# Side-chain choices for a minibinder against a BadM/Rrf2 regulator

The site posed a mixed chemical problem: small hydrophobic side chains and glycines lay among hydroxyl groups and positive charges, so a binder had to cover nonpolar surface without stranding polar groups. The target was a BadM/Rrf2 family transcriptional regulator from the Terrabacteria group. Nothing was measured at the bench; all structures and effects on binding were computed predictions.

Target sequence: MRFSSRLPVATHILLCIALLGHEHKTTSTFLAGSVGVNPVIVRNVLGQLKAAGIVTVEPGVGGASLARAPEEITLRDVLEAVEDDAGVFRMHEHPSPECPVGRNVHAVLGAELDAAERAMMDRLASATLADLADETRGLIAQQEQA

Starting minibinder, 78 residues: SPDEYFPPEFRKRLYEALKEFAEAYERRYGLEALKALAERYHQLWKATLGDPLLSLIYSYGMEAALDVVDEVEARERQ

Backbone model:
């Protein structure tokens, strides 16, 4: 299976920055504490987000900030920043060209798998960090009223 | 936070000292050992959240170690 936990981890990091960055320095220490993963993983993900222009990272103990408005950051942007372009599906490598099915299966099945991947990517493109932050903020407010 | 208990100049010197230590540590034991040290600092930080000085030392140690990891990996990519 091709995707790792990097999209969920990156999104959690971005939510911390968006929702908590004004009250806390969102350093790797803080973020690793919230996400519950190895701090080297947090640093790697921050580096990928920085390379994609999604965050800025102040060296030392200054923390991370968003480099774009939250409404301009989609889950597709985040996925593309933190995952290699390996695709969700991997075709078997050596179908027999001597079989009429074998010589055609990649073309036929490939079209369907490409369409499925495009549908997933389109759905992720419709979800913004701002939408997720608003939903998270609403849940926090409900919990604090309890 | 622990940062609020300590003057900025003390925090700056602490970070610089921990970074020098991390650099020497990497030169002697290598990059993977430095990554393990960063993870050890993180565990120590979690265990000392009630002590402002110890939690500061371990958080800054982790950040400094990770800064050195980043610098070494950047040099290796050239």
């Amino acid at each position: 299976m091709r995707f790792s936990s990097r999209l969920p981890v990156a999104t959690h990091i971005l939510l911390c920055i968006a929702l908590l960055g004004h009250e806390h320095k969102t350093t790797s220490t803080f973020l690793a504490g919230s996400v519950g993963v190895n701090p080297v993983i947090v640093r790697n993900v921050l580096g990928q987000l920085k390379a994609a222009g999604i965050v800025t990272v102040e060296p030392g103990v200054g923390g991370a900030s968003l480099a774009r408005a939250p409404e301009e950051i989609t889950l597709r942007d985040v996925l593309e920043a933190v995952e290699d372009d390996a695709g969700v599906f991997r075709m078997h490598e050596h179908p027999s060209p001597e079989c009429p099915v074998g010589r055609n299966v990649h073309a036929v099945l490939g079209a369907e798998l490409d369409a499925a991947e495009r549908a997933m990517m389109d759905r992720l493109a419709s979800a913004t960090l701002a939408d997720l932050a608003d939903e998270t903020r609403g849940l926090i407010a409900q919990q604090e009223q309890a | 936070s622990p940062d609020e208990y300590f003057p900025p100049e003390f925090r700056k010197r602490l970070y610089e000292a921990l970074k020098e230590f991390a650099e020497a540590y990497e030169r002697r034991y290598g990059l993977e050992a430095l990554k393990a040290l960063a993870e050890r600092y993180h565990q120590l930080w979690k265990a000392t959240l009630g002590d402002p000085l110890l939690s500061l030392i371990y958080s800054y140690g982790m950040e400094a170690a990770l800064d050195v990891v980043d610098e070494v990996e950047a040099r290796e990519r050239q």

Each trial altered the best design so far, called the incumbent, and was compared with it.

## Helix 3 acids and the N-terminal region

Trial 1 made the substitution D70E in binder helix 3, where the aspartate formed a salt bridge with target R43. The variant was far superior by the score and became the incumbent. E70 kept the bridge and also packed against R43, probably thanks to its extra methylene. Elsewhere, binder Y15 gained contact with target V61, and binder H42 met target T29, hydrogen bonding to its backbone.

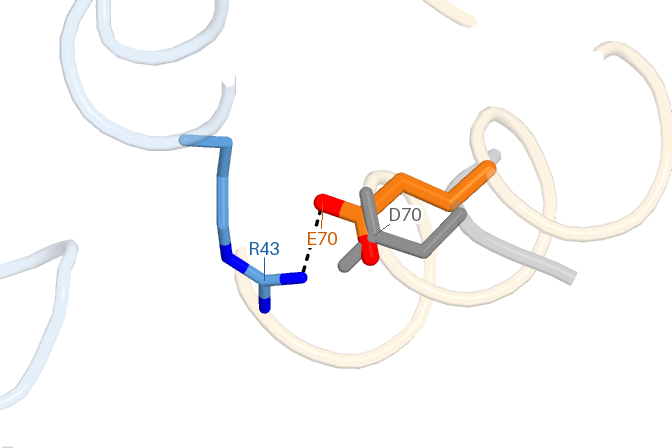
D70E beside target R43, with the old side chain gray, the new one orange and the target blue. Here and below, any dashes link polar atoms that lie close in one sampled model; only those that persist from model to model count as bonds in the text.

Trial 2 combined Y15Q and E70Q. The helix 1 tyrosine had rested on target G60 and V61, while the glutamate paired with R43. Together they were predicted to be very harmful, and the binder could not be placed reliably. Losing the ring, the charge or both may have been responsible.

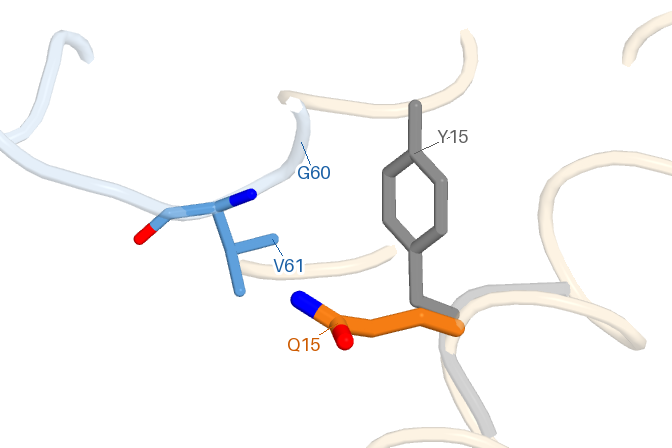
Y15Q near target G60 and V61, with the variant laid onto the incumbent's pose.

Trial 3 tested E63Q in helix 3. This glutamate bridged to target R43, hydrogen bonded to T29 and the backbone of S28 and T29, and touched V61. The amide was far inferior by the score and left the binding geometry uncertain. Since glutamine is nearly the same size, the site probably depended on the carboxylate's charge and hydrogen bond acceptors.

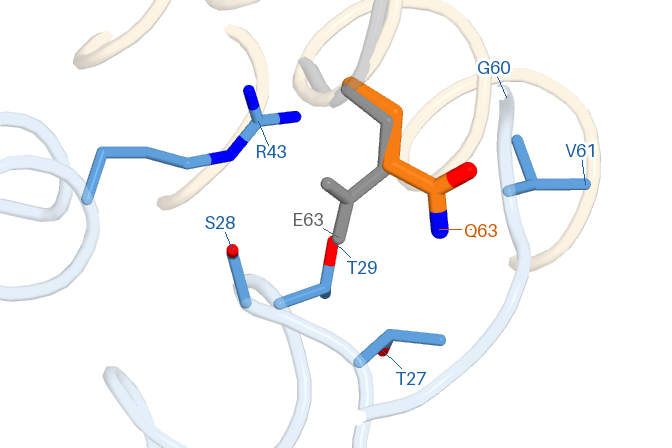
E63Q overlaid on the incumbent's pose, among target T27, S28, T29, R43 and V61.

In trial 4, D3M replaced a loop aspartate paired with target K25, and Y15Q again replaced the ring on G60 and V61. The prediction was one of severe harm, with no dependable pose. Y15Q was common to this result and trial 2, which cast suspicion on it, but it was never tested alone.

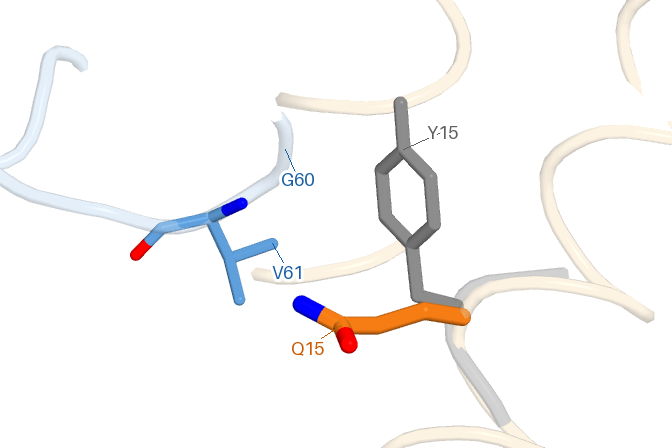
Y15Q by target G60 and V61, superimposed on the incumbent's pose.

## Helix 2 and the contacts around target V61

Trial 5 introduced H42V in helix 2. The histidine lay against target T29, A32 and P39 and hydrogen bonded to the backbone of T29 and G33. Valine was predicted to be very harmful, and no convincing complex emerged. Its short, branched side chain probably could not span this patch.

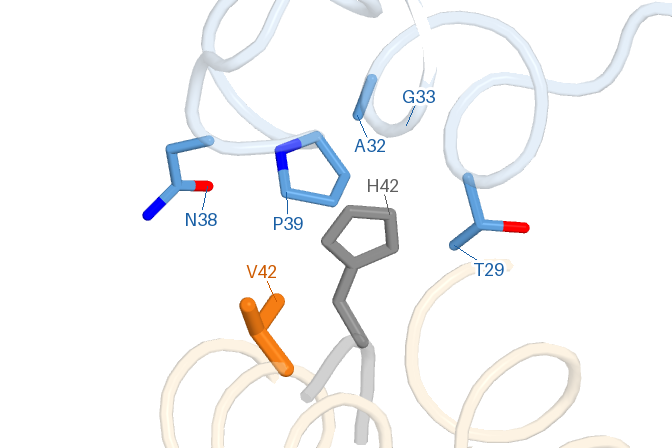
H42V facing target T29, A32, G33, N38 and P39.

Trial 6 paired Y60F, at a helix 3 tyrosine touching target V61, with E70D, at the glutamate on R43. By the score, this design was far inferior. Both new residues kept those contacts, but binder D3 lost its bridge to target K25, and binder H42 lost target T29. Reversing trial 1 plausibly explained much of the drop, leaving the role of the tyrosine hydroxyl unresolved.

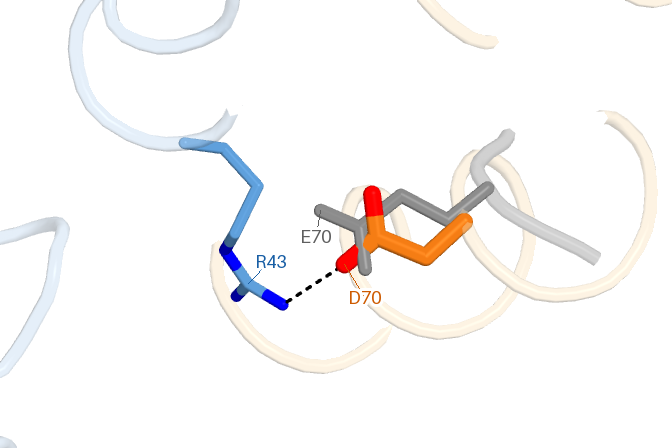
E70D next to target R43.

Trial 7 made R13E, at a helix 1 position with no lasting target contact, and H42F, at the histidine spanning target T29 to P39. The pair was predicted to be harmless but no improvement, so the incumbent stayed. F42 covered target A32, G33 and P39 without the histidine's hydrogen bonds. Binder W45 gained target G33, binder K35 lost its packing on V40, and E13 remained unengaged. Set beside valine, this suggested that a ring mattered more than those bonds.

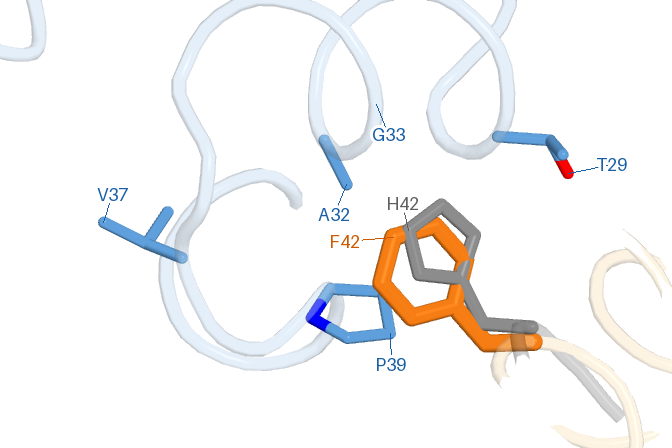
H42F with target T29, A32, G33, V37 and P39.

Trial 8 joined the same H42F substitution to D3E, at the aspartate bridging to target K25. This combination was superior by the score, and both substitutions were carried forward. E3 retained the bridge, and the contact shifts around F42 matched trial 7. A longer acid may have reached the lysine more comfortably, although no variant isolated that effect.

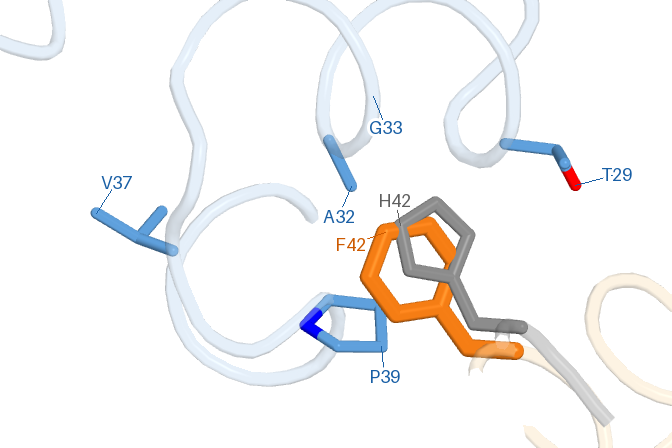
H42F against the target patch of T29, A32, G33, V37 and P39.

In trial 9, K35N changed a helix 2 lysine that now only grazed target V40, and Y60M changed the tyrosine on V61. They were predicted to do great harm. N35 still skimmed V40 and M60 still met V61, but binder E63 lost its hydrogen bond to target T27. The ring may have helped position helix 3, though such modest contact changes did not fully explain the drop.

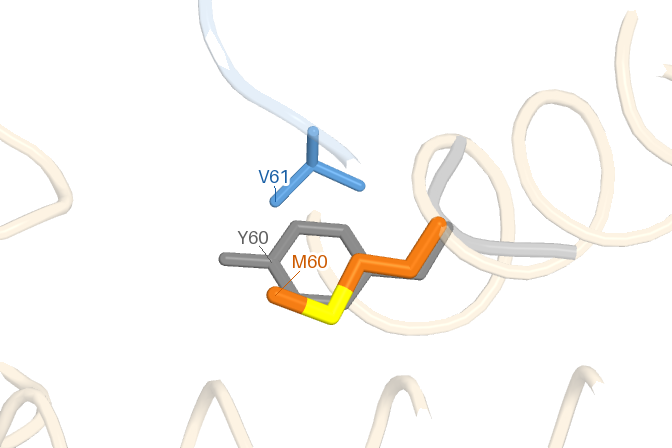
Y60M alongside target V61.

## The surface around target T29 and P39

Trial 10 combined Y15H, at the ring on target G60 and V61, with M62E, at a helix 3 methionine nestled against S28, T29 and P39. The result was far inferior by the score, and its pose was unreliable. Burying a charge in place of methionine was a likely cost, but the smaller, more polar ring at 15 could have contributed.

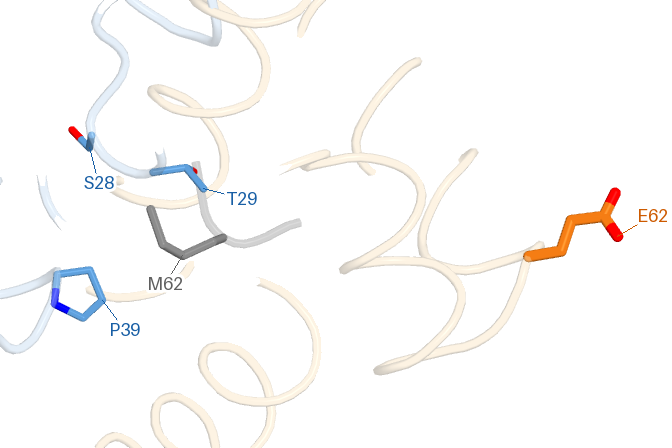
M62E near target S28, T29 and P39, with the variant placed in the incumbent's pose.

Trial 11 made W45Q and D67E. The helix 2 tryptophan had covered target T29 and G33, and the helix 3 aspartate had bridged to R43. Predicted to be very harmful, the pair yielded no trustworthy arrangement. Glutamine may have offered too little surface, or the longer acid that suited position 70 may have fitted poorly at 67.

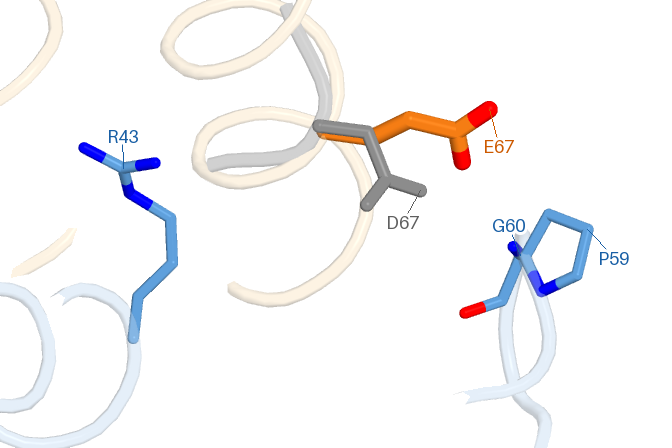
D67E with target R43, P59 and G60.

Trial 12 tested F42Y, at the ring over target A32, G33 and P39, with L66I, at a helix 3 leucine against P39 and R43. The variant proved far inferior by the score, and its contacts could not be assigned with confidence. An added hydroxyl might have crowded the patch, while isoleucine's branching near the backbone might have disturbed the helix or its packing.

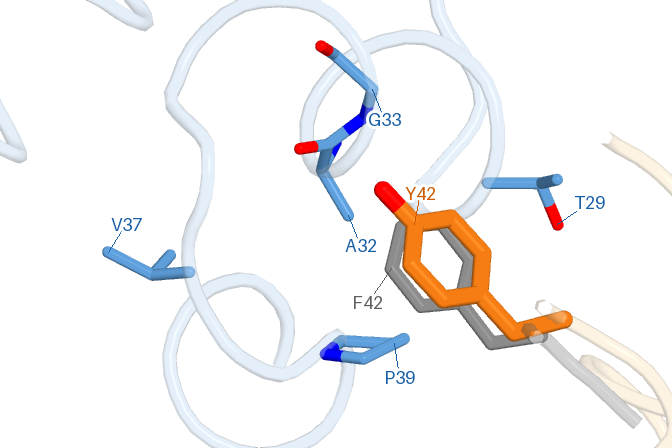
F42Y beside target T29, A32, G33, V37 and P39.

## The rim and the target stretch from N38 to R43

In trial 13, E3D shortened the acid paired with target K25, and E39K replaced a helix 2 glutamate that touched and hydrogen bonded to N38. The combination was predicted to be harmful. D3 kept its bridge, while K39 lay against N38 without the hydrogen bond. The shorter reach at 3 or the reversed charge at 39 could have accounted for the decline.

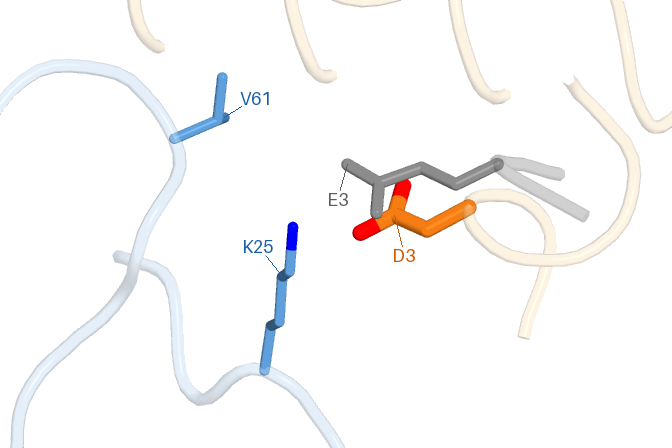
E3D with target K25 and V61.

Trial 14 made E16R at a helix 1 position lacking any consistent target contact. It was level with the incumbent by the score and was not kept. Arginine found no stable partner on the target either, which probably explained why reversing the charge mattered so little.

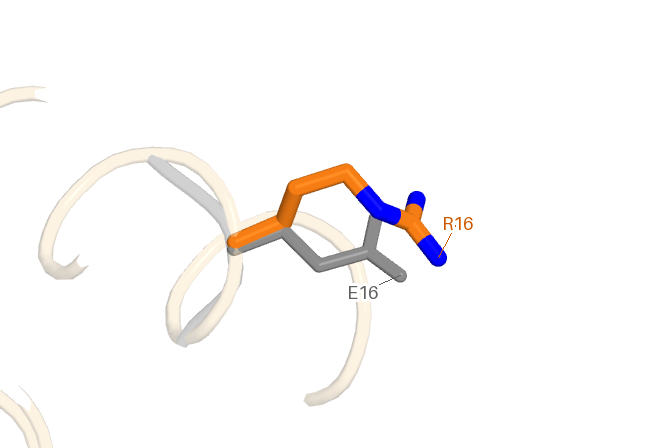
E16R, with no target residue near enough to draw.

Trial 15 combined L66D, at the leucine on target P39 and R43, with E70D, at the glutamate paired with R43. Severe harm was predicted, and no clear binding mode remained. Adding an acid near the arginine apparently could not offset the loss of hydrophobic surface together with the shorter reach at 70.

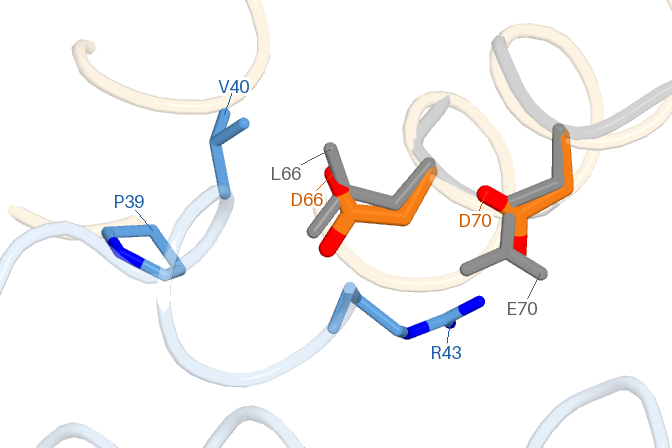
L66D and E70D mapped onto the incumbent's pose, near target P39, V40 and R43.

Trial 16 introduced E39W at the glutamate hydrogen bonded to target N38. The substitution was predicted to be harmless, without an advantage, and the incumbent stood. W39 packed against N38 and P39, and binder L66 picked up target V40. The added packing may have balanced the lost hydrogen bond.

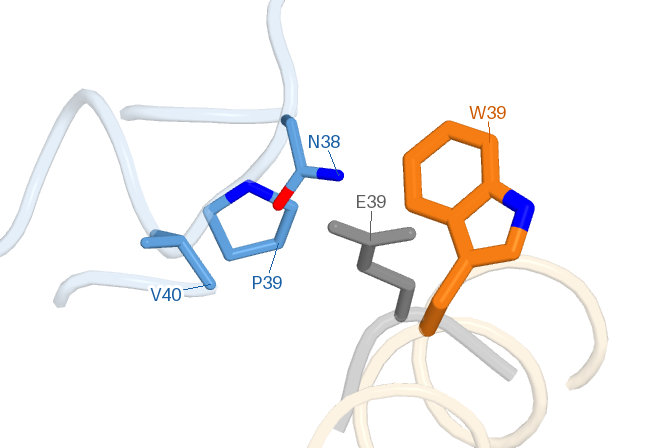
E39W by target N38, P39 and V40.

## The interface as a whole

The best design was that of trial 8, carrying D3E, H42F and D70E. It was far superior to the start by the score, and its interface was predicted with confidence.

Final sequence: SPEEYFPPEFRKRLYEALKEFAEAYERRYGLEALKALAERYFQLWKATLGDPLLSLIYSYGMEAALDVVEEVEARERQ

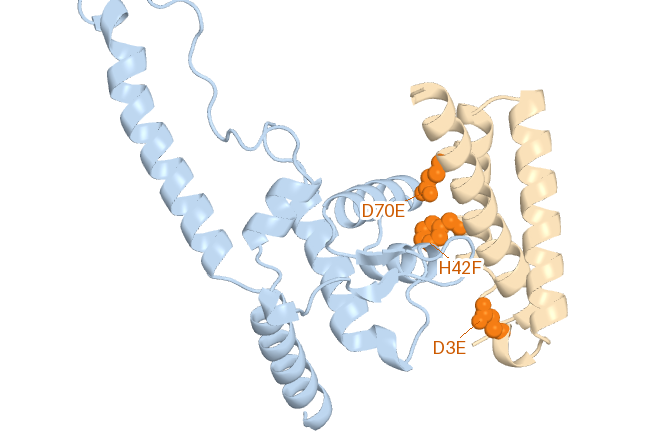
The final complex, with the target pale blue, the binder pale orange and side chains differing from the start as orange spheres.

The predictions favored acids on binder helix 3 around target R43. Single substitutions gave the clearest evidence: glutamate over aspartate at 70, and glutamate over glutamine at 63, where it also hydrogen bonded to target T27, S28 and T29. Binder D67 completed this cluster, and binder E3 paired separately with target K25.

Around these charges, the favored design placed large nonpolar side chains on small target residues. Binder F42, W45, M62 and L66 covered the surface around target T29 and P39, while binder Y15 and Y60 covered the loop at V61. Most of that evidence came from paired substitutions and was less certain for any one position. Position 42 accepted histidine or phenylalanine, 39 accepted glutamate or tryptophan, and 16 tolerated either charge. The predictions argued against neutralizing 63, shortening 70 or putting valine at 42 and, more tentatively, against removing the other interface rings or placing acids at 62 and 66.